Substitutions in an antibody Fv against a PadR protein

The target is a transcription regulator PadR N-terminal domain-containing protein from Bacillota.

Target sequence: MRKSELLKGSTEMVLLSILKNRDMYGYEIIEELKRISDGYLIFKEGMLYPALKKLEEKELVKSYWRDSLEGPSRKYYYITKNGVRELKEQITEWELFHEIFNKVVHHQK

Starting heavy (HC) and light (LC) chains, each numbered sequentially: VH: QVQLVQSGAEVKKPGASVKVSCKAFGYTFTKHNIHWVRQAPGQGLEWVGWIVTRNGSTNYAQKFQGRVTMTRDTSISTAYMELSRLRSDDTAVYYCAREGGPYGQLNIWGQGTMVTVSS VL: DIQMTQSPSSVSASVGDRVTIACRASESISDRLNWYQQRPGKAPQLLIYAASKLQSGVPSRFSGSGSGTDFTLTINSLQPEDFATYYCQQSQHGMATFGGGTKLEIK

The predicted pose of the binder on its target:
Amino acid sequence: MRKSELLKGSTEMVLLSILKNRDMYGYEIIEELKRISDGYLIFKEGMLYPALKKLEEKELVKSYWRDSLEGPSRKYYYITKNGVRELKEQITEWELFHEIFNKVVHHQK
Amino acid sequence: QVQLVQSGAEVKKPGASVKVSCKAFGYTFTKHNIHWVRQAPGQGLEWVGWIVTRNGSTNYAQKFQGRVTMTRDTSISTAYMELSRLRSDDTAVYYCAREGGPYGQLNIWGQGTMVTVSS
Amino acid sequence: DIQMTQSPSSVSASVGDRVTIACRASESISDRLNWYQQRPGKAPQLLIYAASKLQSGVPSRFSGSGSGTDFTLTINSLQPEDFATYYCQQSQHGMATFGGGTKLEIK
């Protein structure tokens, strides 16, 4: 499975995880994910904002506006209590899947 | 000079409403959020809410949801906080404060407006 | 909602002492923690923002540290004008939650 398919399946978990650390606006999310992954995770706005909208519709994140000294007002996102719960469940399922997948892939005899 | 000047003291009866104004001087009003913070006599600071001055969106502390309305008039660089159905425990000094940057720091404060609620 | 706990609620100290005030958040707030000084009868004034950045015009004897949930404000070499109440404030989730305050009294 190629990187782009892996990222599609993990987008919600990645976004909820980064927002668990602190509130962020879209560009900040892109730059922080790029930084902590050493350039591996590169989100474009065309992928990011539809994913954030979907998370907001599920009530896993919320948003608010904040004025900026040097630009337009920015929309910040943060993880909700439902989002934290959902993230825990997704991480648990991912860890189980990864463990089982490794057993299958590396199976000897 | 950069400052926030608030309207004068108010005395109200339980059940009434109060509207406090906060006029900004010396800076571009629409570049900074305005927060409202109150302090009951002898007590600590309690956040009431904020308004994004550029677009008018608001966030209120849950305690005040349904009783507080924050508005602004950008043509006169003035923010307003209206608190309804007043109770004696709403007696406090009400401050407006300017958000100074992306860390949510409140770097300029008004002088405060005493609101007294008594029967 | 994020709760902020300040300790101690009051402290007595002498001019020249080092004073440390603690602030704890109920969940991680990263570095989104600001400190204020309020002198009797006055509006609060910003001292420290982003946990450790000194506001312009604030004396260098004030410093802040911490990240996540545990934060401290330190006053080196306490001066008579430092008699005041100190508040921490977090700024996550579109809110501004204050701690309960610490009253600093000069012995």

Structures and binding effects are computed rather than measured, so treat them as a model's plausible guesses.

1. What does HC S57V, in CDR-H2, do to the starting design? Prediction: The modelled interaction is about the same, so the starting design remains the reference, the best so far on which each variant is built. Serine only grazes target W65, and valine makes no steady contact. New hydrogen bonds from HC H32 and HC E99 to target D67 bring no net benefit.

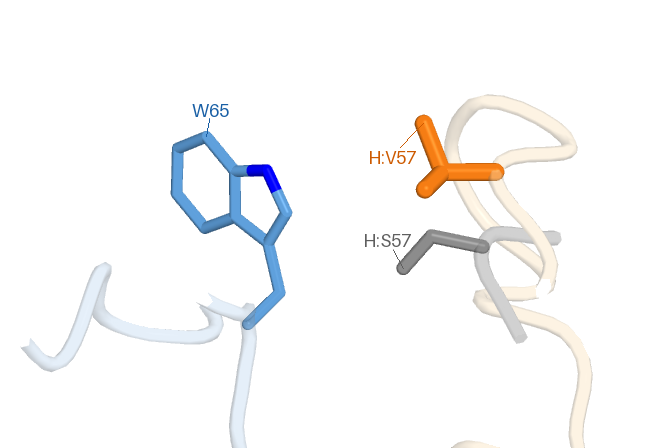
HC S57V beside target W65, with the old side chain gray, the new one orange and the target blue. Dashes in these pictures mark polar contacts in a single prediction; the text counts only contacts that most of the models share.

2. How does HC T30Y, in CDR-H1, fare? Prediction: Predicted affinity holds level, and the reference stays. Both residues merely brush target D67, suggesting that the ring has little to engage. Elsewhere, HC R54 gains a salt bridge to target D67, while HC E99 loses packing against target R66.

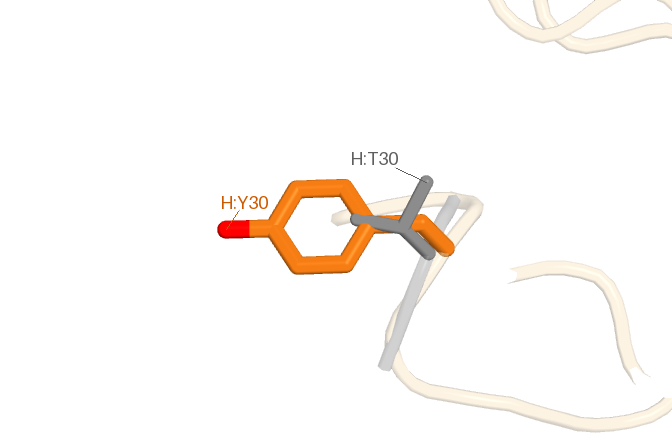
HC T30Y, with no target residue near enough to draw.

3. What follows from pairing HC K31R in CDR-H1 with HC W50P in CDR-H2? Prediction: The calculation favors this variant, which becomes the reference. Arginine, like lysine, only skims the loop beside target D67, and proline gives up tryptophan's packing against target Y64 and R66. The pose shifts, and HC H32 and HC E99 gain hydrogen bonds to target D67. Repositioning may explain the gain, but neither substitution can be credited alone.

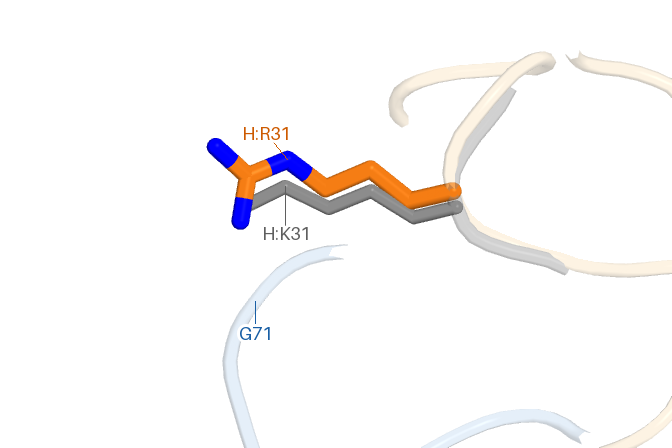
HC K31R near target G71, with the old binder laid onto the new pose.

4. What happens with HC E99D and HC Y103S, both in CDR-H3? Prediction: Predicted affinity falls sharply, and neither is kept. Glutamate forms a salt bridge with target R66 and a hydrogen bond to the target D67 backbone, whereas aspartate hardly reaches R66. HC position 103 grazes that arginine either way. The shorter acid is a plausible cause, though it is not tested alone.

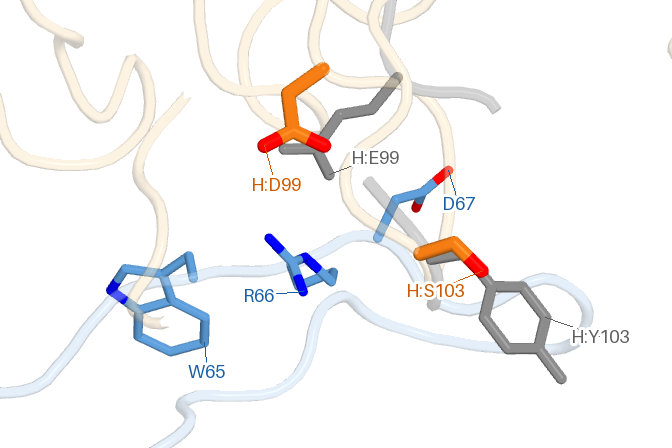
HC E99D and HC Y103S with target W65, R66 and D67.

5. How does HC N33S in CDR-H1, combined with LC Q92Y in CDR-L3, compare? Prediction: The modelled interaction gets weaker, so the reference stands. In a shifted pose, serine trades asparagine's hydrogen bond to the target W65 backbone for one to target D67. Tyrosine loses glutamine's faint contact with target D23, and HC H32 and HC E99 lose their hydrogen bonds to target D67. Either substitution could be responsible.

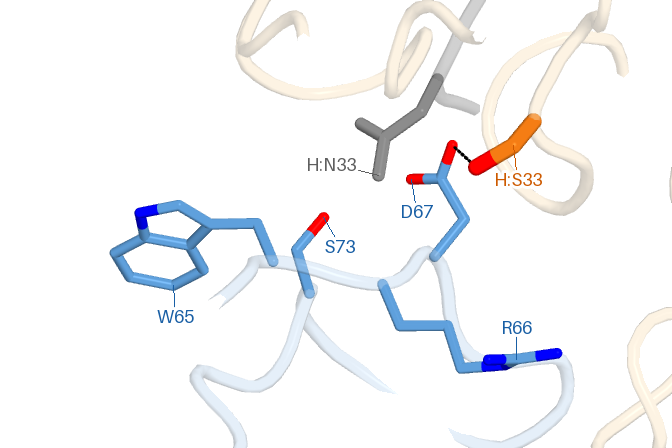
HC N33S with target W65, R66, D67 and S73.

6. What is the effect of HC V52E, in CDR-H2? Prediction: Predicted affinity rises, and this variant becomes the reference. Glutamate keeps valine's packing against target W65 and adds a hydrogen bond to its backbone, which a hydrocarbon side chain cannot make. HC R31 also gains a salt bridge to target D67 and a hydrogen bond to the target G71 backbone. These gains apparently outweigh hydrogen bonds lost elsewhere to target D67.

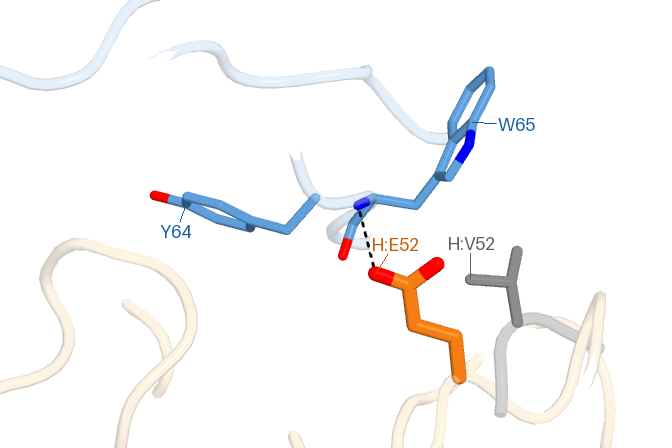
HC V52E with target Y64 and W65.

7. What comes of HC E99Q in CDR-H3 together with LC H93E in CDR-L3? Prediction: The pair is strongly disfavored by the calculation and is dropped. In the reference, HC E99 pairs with target R66, while LC H93 hydrogen-bonds to target D23 and rests against target Y78. The variant cannot be placed reliably, so its contacts are unknown. Removing a salt bridge and putting an acid near target D23 could each contribute.

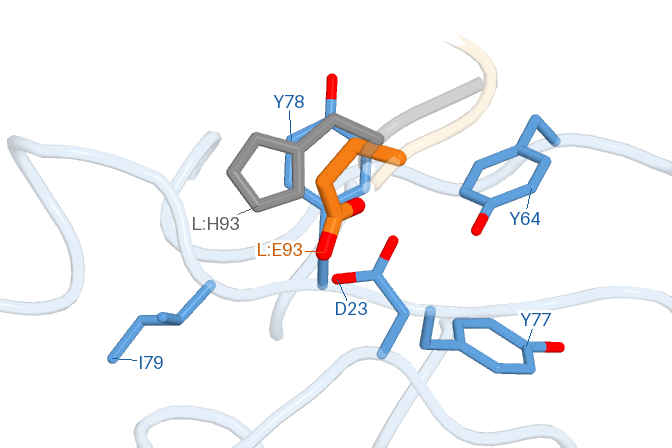
LC H93E laid onto the earlier design's pose, near target D23, Y64 and Y78.

8. How does the complex respond to HC G101Q, in CDR-H3? Prediction: The modelled interaction gets much weaker, and glycine stays. Glycine lightly touches target R66, D67 and L69. Glutamine packs against target R66, D67 and S68 and adds hydrogen bonds, but HC P102 loses its packing against target S68 and L69. The contacts alone do not explain so large a drop; the loop may need glycine's small size or backbone freedom.

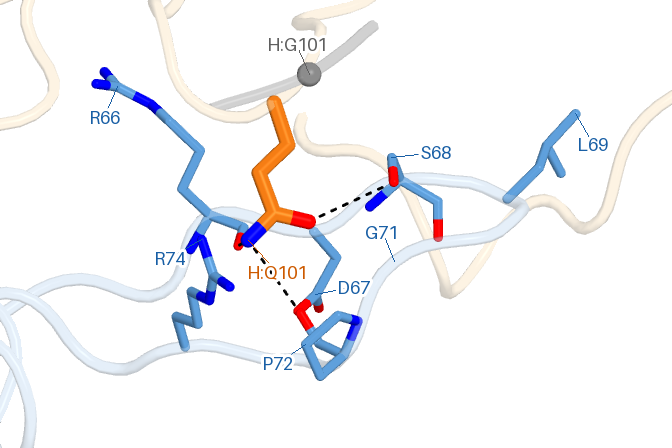
HC G101Q with target R66, D67, S68, L69 and nearby residues.

9. What does LC H93R, in CDR-L3, change? Prediction: The calculation shows no clear preference, and histidine is retained. Arginine preserves the backbone hydrogen bond to target D23 and the packing against target Y78. Histidine's side-chain hydrogen bond to target D23 disappears, so it seems dispensable, perhaps because a positive charge suits the nearby acid.

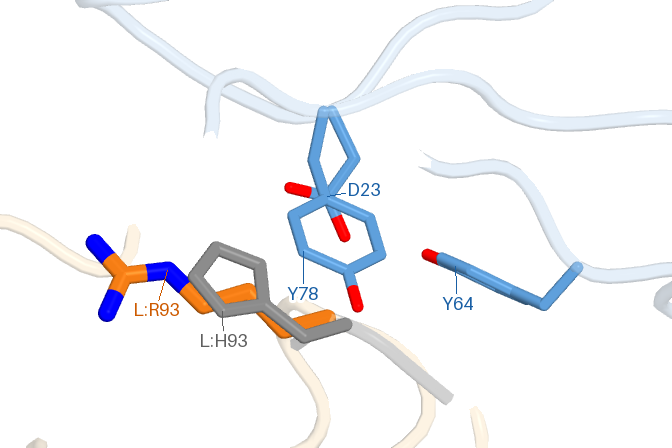
LC H93R with target D23, Y64 and Y78.

10. What about LC S91F, in CDR-L3? Prediction: Predicted affinity falls steeply, leaving the reference in place. Serine hydrogen-bonds through its backbone to target R66, while the phenylalanine variant yields no trustworthy arrangement of the complex. A bulky ring may crowd the space around that arginine.

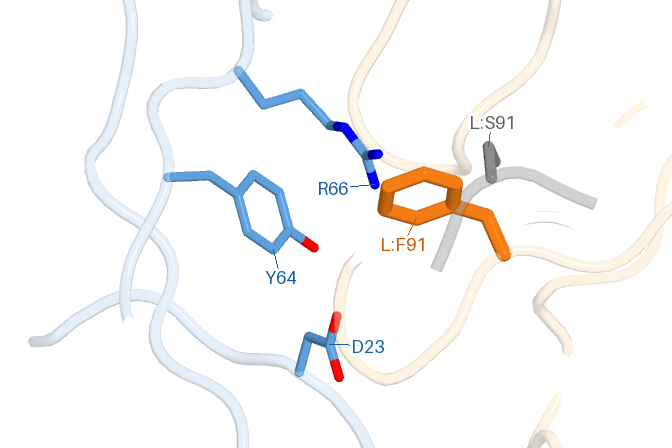
LC S91F with target D23, Y64 and R66.

11. How does LC H93Y, in CDR-L3, fare? Prediction: It is disfavored by the calculation and set aside. Tyrosine keeps the backbone bond to target D23 and the packing against target Y78, but loses the side-chain bond to D23. Arginine loses that bond without penalty, so the cause probably lies elsewhere, perhaps in the ring's bulk or the lost packing of LC S30 against target R22.

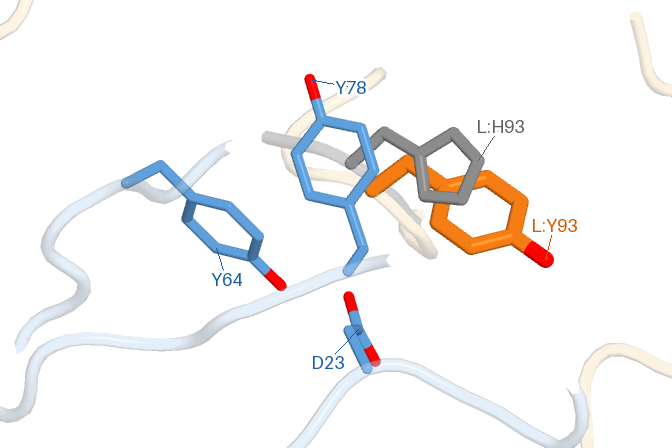
LC H93Y with target D23, Y64 and Y78.

12. What results from HC R31Y plus HC H32R, in CDR-H1? Prediction: The modelled interaction weakens, and neither is carried forward. Tyrosine gives up the salt bridge to target D67 and the hydrogen bond to the target G71 backbone. The new HC R32 packs against target D67, which histidine only grazes, but forms no salt bridge. The lost charge pair may matter, although the two effects cannot be separated.

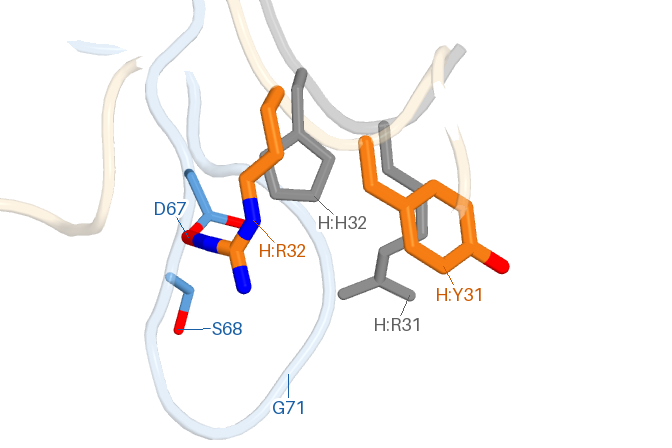
HC R31Y and HC H32R with target D67, S68 and G71.

13. What does HC N55Y do in CDR-H2? Prediction: Predicted affinity falls, so asparagine stays. Tyrosine lies against target W65, which asparagine scarcely reaches, while HC R54 loses its own packing there. The ring may displace a more useful contact.

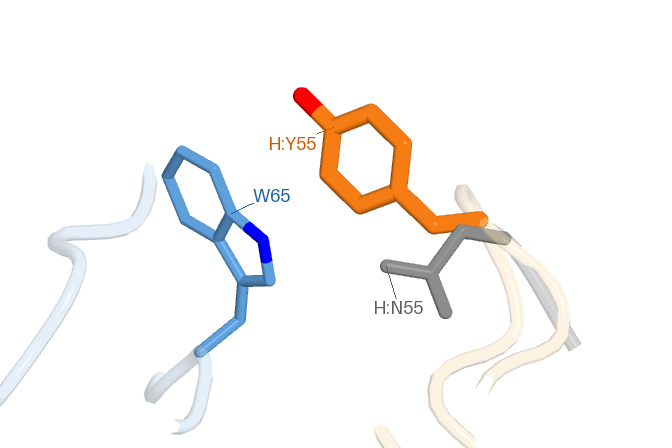
HC N55Y beside target W65.

14. How does HC P102Y, in CDR-H3, compare? Prediction: The modelled interaction gets stronger, giving a new reference. Proline rests against target S68 and L69. Tyrosine packs against target R66, D67, S68, G71, P72 and R74, and hydrogen-bonds to the backbones of target G71 and P72. A broad ring with a polar tip appears to suit this loop. HC R54 gains a salt bridge to target D67, while HC R31 loses its bond to target G71.

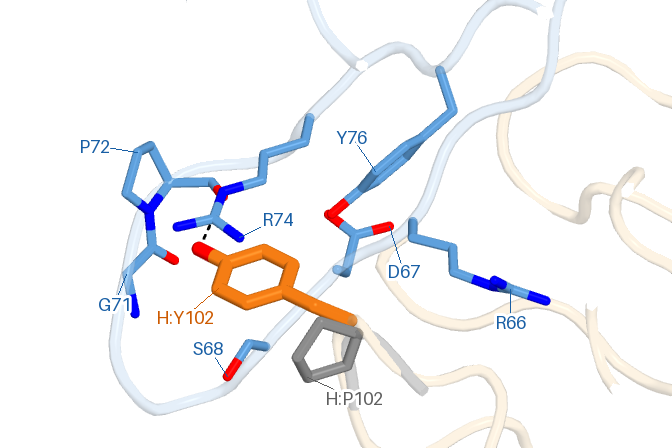
HC P102Y with target R66, D67, S68, G71, P72, R74 and Y76.

15. What does HC E99Q, in CDR-H3, do alone? Prediction: The calculation strongly disfavors it, and glutamate is kept. Glutamate packs against target R66 and forms a salt bridge with it; with glutamine, no reliable pose emerges. The two are similar in size, which points to the charge as the important feature.

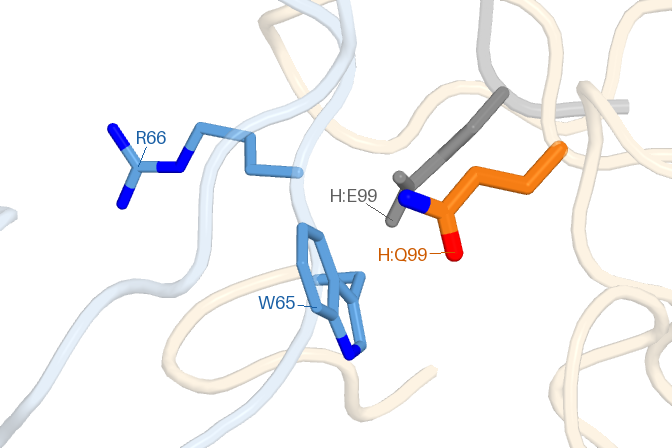
HC E99Q with target W65 and R66.

The best design carries HC K31R, W50P, V52E and P102Y. Its interface is confidently modelled, and its predicted affinity is far above that of the start.

Final sequence: VH: QVQLVQSGAEVKKPGASVKVSCKAFGYTFTRHNIHWVRQAPGQGLEWVGPIETRNGSTNYAQKFQGRVTMTRDTSISTAYMELSRLRSDDTAVYYCAREGGYYGQLNIWGQGTMVTVSS VL: DIQMTQSPSSVSASVGDRVTIACRASESISDRLNWYQQRPGKAPQLLIYAASKLQSGVPSRFSGSGSGTDFTLTINSLQPEDFATYYCQQSQHGMATFGGGTKLEIK

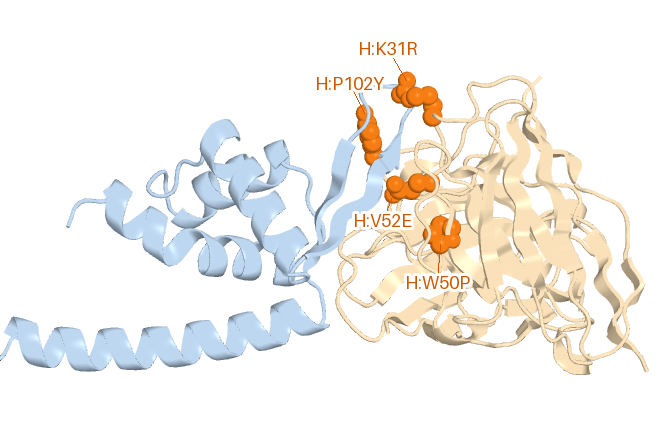
The final complex, with the target pale blue, the binder pale orange and the changed side chains as orange spheres.

What does this target want from a binder? The predictions favor a grip on target W65, R66, D67 and the following loop. That means glutamate at HC 99 to pair with target R66, glutamate at HC 52 to reach the target W65 backbone, and tyrosine at HC 102 to lie along the loop. Arginines at HC 31 and HC 54 complement target D67, and either histidine or arginine serves at LC 93, beside target D23 and Y78.

The predictions disfavor neutralizing HC E99, and possibly shortening it. They also argue against large side chains in place of HC G101 or LC S91, and against tyrosine at HC 55 or LC 93.